# Reading a nanobody interface on a GNAT acetyltransferase

The target was a GNAT family acetyltransferase from Paenibacillus, possibly just one domain of it. Its site combined a helix bearing hydrophobic and basic side chains, a beta strand and nearby loops.

Target sequence: MNDQLVLSNPSIELKDSYLSFYQEWKQSGEDMVPWVIEKDPENFEDMITWLNNNKQGMNTNGFVANSTYWLVANQIVVGAVNIRHELTDKLFHSGGHIGYGIRPSERWKGYAKELLRLALLKSKRLGILKVLF

Starting nanobody: QVQLQESGGGLVQAGGSLRLSCAASGTDDIIIAMGWYRQAPGKERELVASILLGGITIYADSVKGRFTISRDNAKNTVYLQMNSLKPEDTAVYYCAVLTGRGYSSDDSKTYWGQGTQVTVSS

Folding the sequences together gives this model.
């Protein structure tokens, strides 16, 4: 039986689980993906505000507006996805508009495929669904 | 390395129909999307249609209502049914497949077919 998987908005209620997720990525030495999980969560409320500002397109140092969701399995943050709201010619040449990653200890359980499926649905709802090839 | 097997192009009169197919093999990566782009002489390559993980479809405005994309997941094969063809649809049609790794979007890659000529005569 598969775990119940949901995409969650980043939230303070998931703080302890997200900190565990962040530390696991950090300790692994791997590149942290999507790029937003490199944001230091030491001041957790500041991180949440920063993610919400990105979603609103506010003061993001010239980045296009982008939304971050956490993949939650049984109340544990197991992955994250970042969806950029605009597809420009430069995004077409530099990769797609969806970045995703699964924490090292939770890989190979089908979570990445489900995360991508849920993220594509979110992209459709945002009206920005154009998968770059 | 992903291998793409394309078929189904050719010459057809305006108002006619063609069906393209593209089979992908040789990967354990997640297939995020499959579809077609087309390129007419002197023009940029443009998206025609794609079908994404979860069954979501995307169509260029110029083909909506005339073209239908579908897939057979067991065969990793995508089909483009092209009805009511117009001379403006004349182009080389390239199958495209977007893959992602099983745990992160690092190393996502697009694979392109060799192209299939579609010619619609008036």
């Amino acid at each position: 039986m598969n775990d119940q998987l949901v995409l969650s908005n980043p939230s303070i209620e998931l703080k302890d689980s997200y900190l565990s997720f962040y530390q696991e990525w950090k300790q692994s030495g791997e590149d942290m993906v999507p790029w937003v999980i490199e944001k230091d969560p030491e001041n957790f409320e500041d991180m949440i505000t920063w993610l919400n500002n990105n979603k609103q397109g506010m003061n993001t140092n010239g980045f296009v507006a982008n939304s971050t969701y956490w993949l939650v399995a049984n109340q544990i943050v197991v992955g994250a996805v970042n969806i950029r709201h605009e597809l420009t010619d430069k995004l077409f040449h530099s990769g797609g508009h969806i970045g995703y990653g699964i924490r090292p200890s939770e890989r190979w359980k089908g979570y990445a495929k489900e995360l991508l499926r849920l993220a594509l649905l979110k992209s459709k709802r945002l009206g920005i669904l154009k998968v770059l090839f | 390395q992903v291998q793409l097997q394309e078929s189904g192009g050719g010459l057809v009169q305006a108002g006619g129909s063609l069906r393209l197919s593209c089979a992908a093999s040789g990967t354990d990566d997640i297939i995020i999307a499959m579809g077609w782009y087309r390129q007419a002489p002197g023009k940029e390559r443009e998206l025609v249609a794609s079908i994404l993980l979860g069954g979501i479809t995307i169509y260029a405005d110029s083909v909506k209502g005339r073209f239908t994309i579908s897939r057979d997941n067991a065969k990793n094969t995508v089909y483009l049914q092209m009805n009511s063809l117009k001379p403006e649809d004349t182009a080389v049609y390239y199958c495209a497949v977007l893959t992602g790794r099983g745990y992160s979007s690092d190393d996502s890659k697009t694979y392109w077919g060799q192209g299939t000529q579609v010619t619609v005569s008036s």

Structures came from modelling and binding effects from scoring those models, so nothing here was measured. Numbering runs sequentially along each chain, without an antibody scheme, and every mutation is in the binder.

## Round 1: L53W and D106L

In CDR2, L53 rested on target K113, L116 and R117, while CDR3's D106 sat near the like-charged target D31. With L53W and D106L in place, the binder was predicted to roughly match the starting design, which remained the working design.

The pose shifted. L106 met target D31 and V33, but W53 kept only target K113, and binder I30 left the helix. Relieving repulsion may have offset the lost packing.

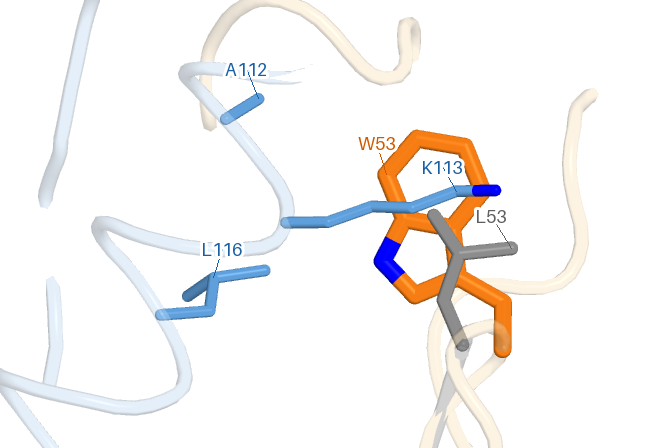
L53W near target A112, K113 and L116, with the old side chain gray (overlaid on the new pose), the new one orange and target residues blue. Dashes in these pictures mark polar contacts in a single prediction; the text goes by what most predictions agree on, which may be fewer bonds.

## Round 2: Y103G and S105F

These CDR3 residues made backbone hydrogen bonds, Y103 with target I102 and S105 with target Y100. The Y103 ring also lay against target R107 and W108. Together the mutations were expected to lower affinity sharply and were dropped.

G103 only grazed the target, and F105 lay against target G95 and I98. Both backbone pairings vanished, suggesting the loop had lost its alignment with the strand.

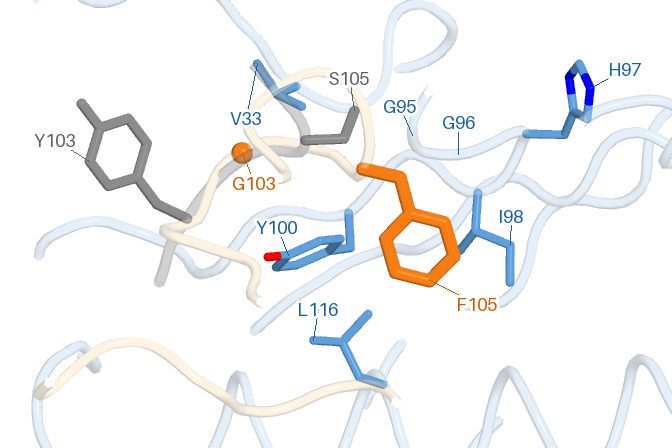
S105F and Y103G near target G95, I98 and Y100, with the old binder overlaid on the new pose.

## Round 3: S104G and D107K

In CDR3, S104 hydrogen-bonded to target Y100 through its backbone, and D107 had no steady partner. Looking at S104G with D107K, the predicted binding verdict was favorable, and the pair entered the working design.

Neither new residue made much contact, and binder S105 lost some. However, binder D106 now reached target P34 and W35, hydrogen-bonding to the W35 backbone. Glycine's flexibility or the charge reversal may have let the loop settle differently.

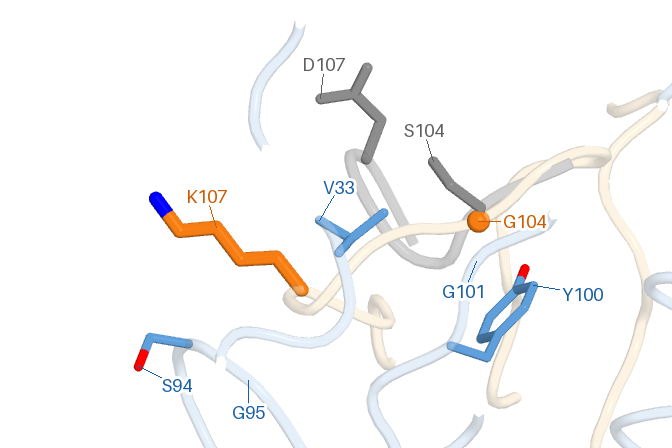
S104G and D107K beside target V33, S94, G95, Y100 and G101.

## Round 4: G54K and L98D

CDR2's G54 brushed target R117, and CDR3's L98 leaned on target F133. With G54K and L98D, the binder was predicted to fall far below the working design.

No reliable pose emerged, so contacts could not explain this. Lysine beside an arginine and a carboxylate against a phenyl ring were both plausible liabilities.

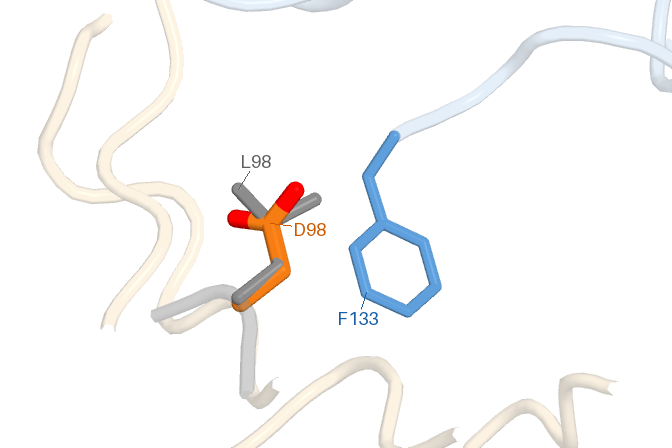
L98D near target F133, with the variant overlaid on the earlier design's pose.

## Round 5: Y103H and D106P

Y103 still held target I102, R107 and W108. D106 touched target V33 through W35 and, since round 3, formed a salt bridge with target R84. These mutations were expected to weaken binding greatly and were not kept.

H103 retained only target R107, and P106 only target V33. Backbone bonds from binder 103 and 105 also disappeared. Proline could not replace the charge and may have distorted the loop, though histidine could share the blame.

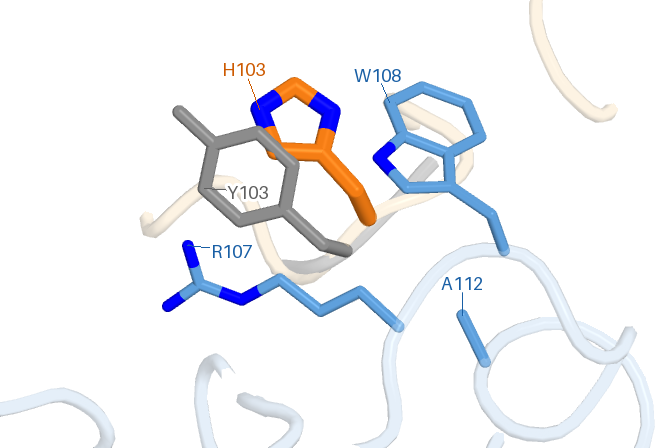
Y103H beside target R107, W108 and A112.

## Round 6: G104Y

G104 made only glancing contact with target V33, Y100 and G101. For G104Y, the computed binding verdict was strongly unfavorable, so glycine stayed.

The tyrosine reached target W25 and V33, while binder D106 lost target P34. Despite the added contact, a large ring probably crowded this turn.

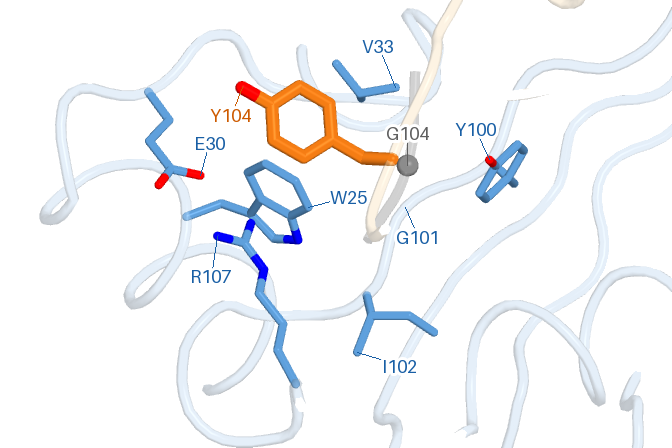
G104Y among target W25, V33, Y100 and G101.

## Round 7: I58K and G104S

CDR2's I58 sat against target L129, and G104 lay lightly beside the strand. With I58K and the reversion G104S, the binder was predicted to underperform the working design by a wide margin.

K58 found no steady partner, and S104 added little. The pose shifted, moving binder A33 and Y37 from target F133 to F92. Losing a hydrophobic anchor may have mattered, but serine's effect was not separated.

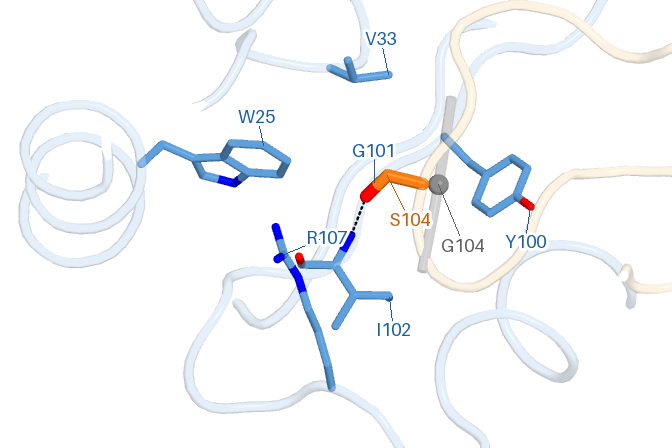
G104S near target V33, Y100 and G101.

## Round 8: I32V and Y103D

CDR1's I32 touched target L116, and Y103 lay against target R107 and W108. I32V with Y103D was expected to lower affinity, leaving the working design unchanged.

The shorter valine scarcely reached the helix. D103 made a backbone hydrogen bond to target R107 and touched W108, but lost the pairing with target I102. Binder D106 also lost its salt bridge. An opposite charge near the arginine apparently did not make up for these losses.

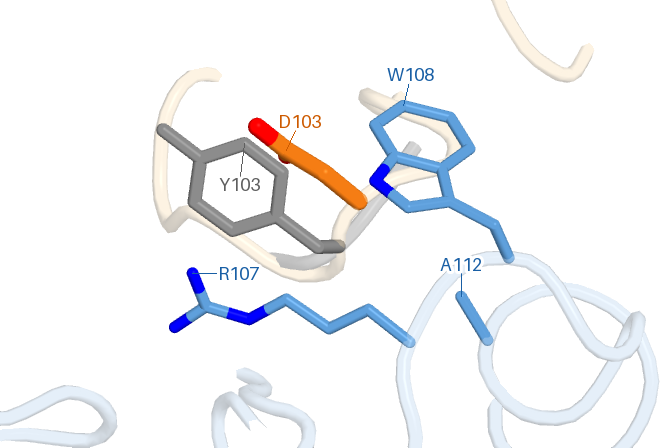
Y103D beside target R107, W108 and A112.

## Round 9: I30W and G100W

CDR1's I30 nestled against target A112, K113 and L116, while binder G100 in CDR3 skimmed target Y100. Looking at the two tryptophans, the predicted binding verdict was heavily unfavorable, and neither was kept.

W30 held the same partners, and W100 reached target I98, Y100 and L116. However, binder I32 lost target L116, L52 lost target L129, and Y37 lost its hydrogen bond to target F133. The bulk may have wedged these surfaces apart.

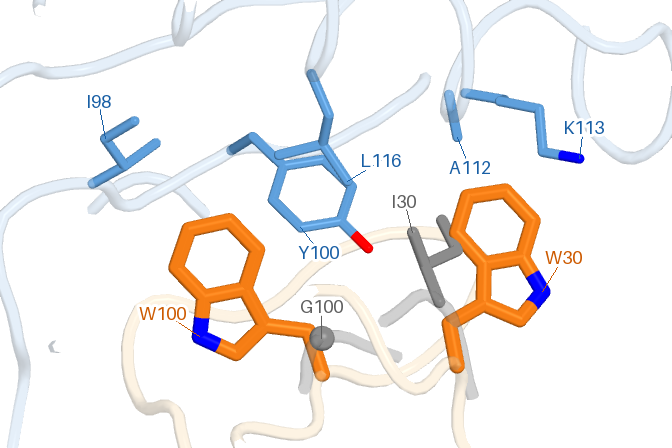
I30W and G100W against target I98, Y100, A112, K113 and L116.

## Round 10: S105W and D106K

S105 paired with the backbone of target Y100, and D106 engaged target W35 and R84. With S105W and D106K, the binder was predicted to trail the working design.

W105 kept the backbone bond and added packing against target Y100. K106 formed a salt bridge with target D31, giving up W35 and R84. That was possibly a poor trade, although tryptophan's bulk could also have hurt.

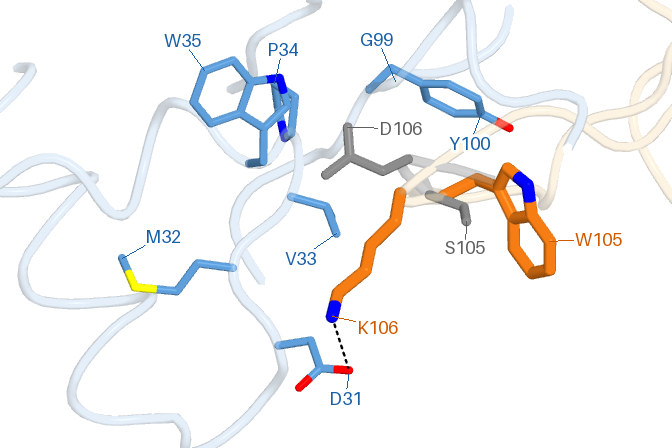
S105W and D106K near target D31, V33, W35 and Y100.

## Round 11: Y103F and T110V

Y103 contacted target I102, R107 and W108, while T110 in CDR3 just brushed target F133. These mutations were expected to leave affinity about the same and were not adopted.

F103 preserved the tyrosine's contacts, suggesting the hydroxyl was dispensable. V110 sat more firmly against target F133, without evident benefit.

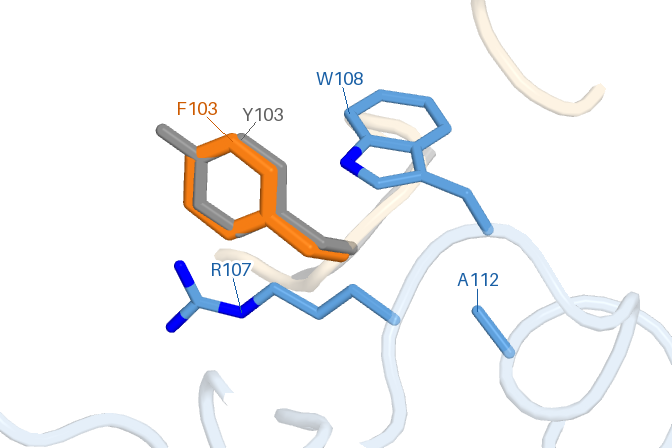
Y103F beside target R107, W108 and A112.

## Round 12: S105L

S105's link to the target was its backbone bond with Y100. For S105L, the modelled binding verdict was unfavorable, so serine remained.

Leucine touched target Y100 but lost that bond, and binder D106 lost its salt bridge to target R84. This side chain seemed to gain packing at the expense of loop geometry.

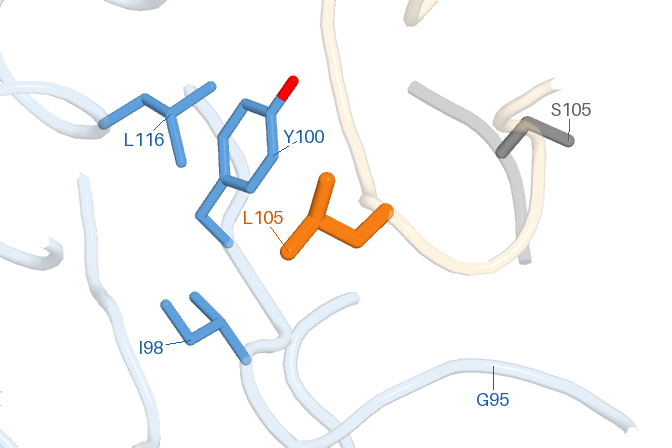
S105L near target G95, I98 and Y100, with the old binder overlaid on the new pose.

## Round 13: S108T and T110K

CDR3's S108 hydrogen-bonded to the backbones of target G95 and I98, and T110 hardly reached target F133. With S108T and T110K, the binder was predicted to outperform the working design, and both were carried forward.

T108 now paired backbone to backbone with target I98 while still bonding to G95. K110 lay along target H93 and S94, hydrogen-bonding to the F92 and S94 backbones. Threonine's preference for extended backbones and lysine's reach may both have helped.

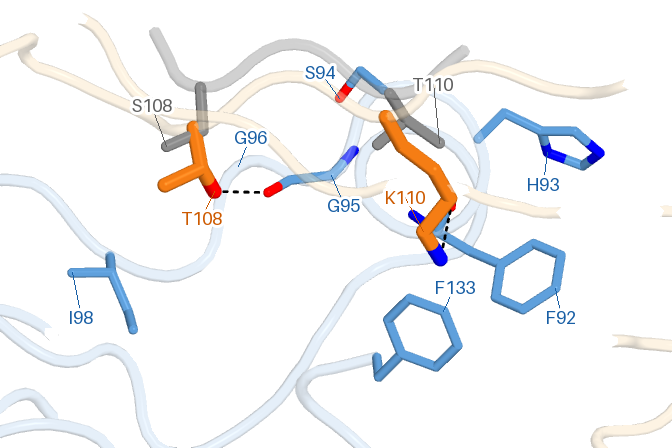
S108T and T110K along target F92, H93, S94, G95 and I98.

## Round 14: S105V

S105 still paired with the backbone of target Y100. S105V was expected to raise affinity and joined the working design.

Valine kept that bond and added side-chain contact with target Y100, which binder T108 now touched too. Compact and beta-branched, it probably suited strand pairing better than the larger residues, although those were tried before the round 13 changes.

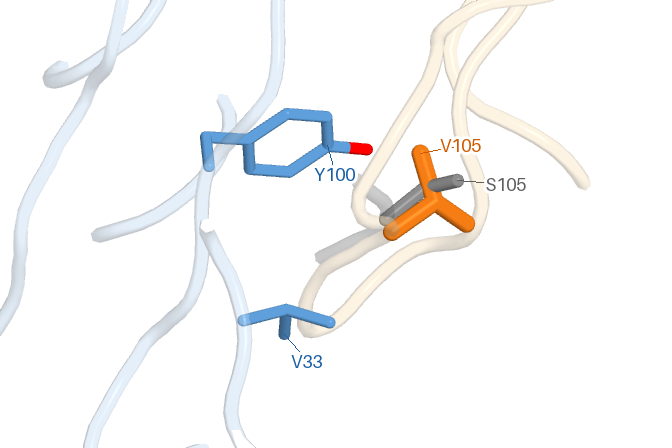
S105V beside target V33 and Y100.

## Round 15: L53Y and G54D

L53 lay across target K113, L116 and R117, with G54 just reaching that arginine. Looking at L53Y with G54D, the predicted binding verdict was markedly unfavorable, and both were discarded.

Y53 hydrogen-bonded to the target K113 backbone but lost L116. D54 touched target R117 without forming a salt bridge. Binder L52 and I56 lost target L129 and L120 respectively, suggesting that CDR2's hydrophobic fit had loosened.

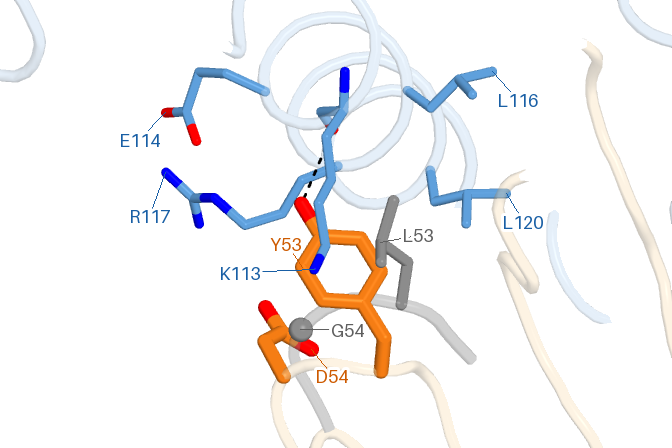
L53Y and G54D against target K113, L116 and R117.

## What this target wants

The best design came from round 14. It carried S104G, S105V, D107K, S108T and T110K, all in CDR3, and had a confidently modelled interface and far better predicted binding than the start.

Final nanobody: QVQLQESGGGLVQAGGSLRLSCAASGTDDIIIAMGWYRQAPGKERELVASILLGGITIYADSVKGRFTISRDNAKNTVYLQMNSLKPEDTAVYYCAVLTGRGYGVDKTKKYWGQGTQVTVSS

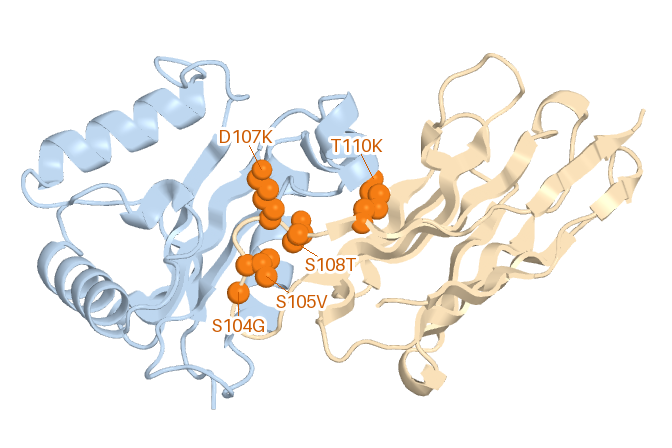
The final complex, with the target pale blue, the binder pale orange and side chains changed from the start as orange spheres.

The predictions favored aliphatic side chains at binder 30, 32, 52, 53, 56 and 58, covering target L116, L120, L121 and L129, with binder Y37 and L98 around target F133.

They also favored a CDR3 aligned backbone to backbone with the target strand. That meant tyrosine or phenylalanine at binder 103 against target R107 and W108, glycine at 104, valine at 105 against target Y100, and aspartate at 106 for target W35 and R84. Binder K107, T108 and K110 followed target F92 through I98, though each arrived in a paired change.

The clearest things to avoid were tyrosine at binder 104 and leucine at 105, each unfavorable alone. Paired changes also argued against charges at hydrophobic anchors, replacing binder G54, and extra bulk that gained local contacts while displacing existing ones.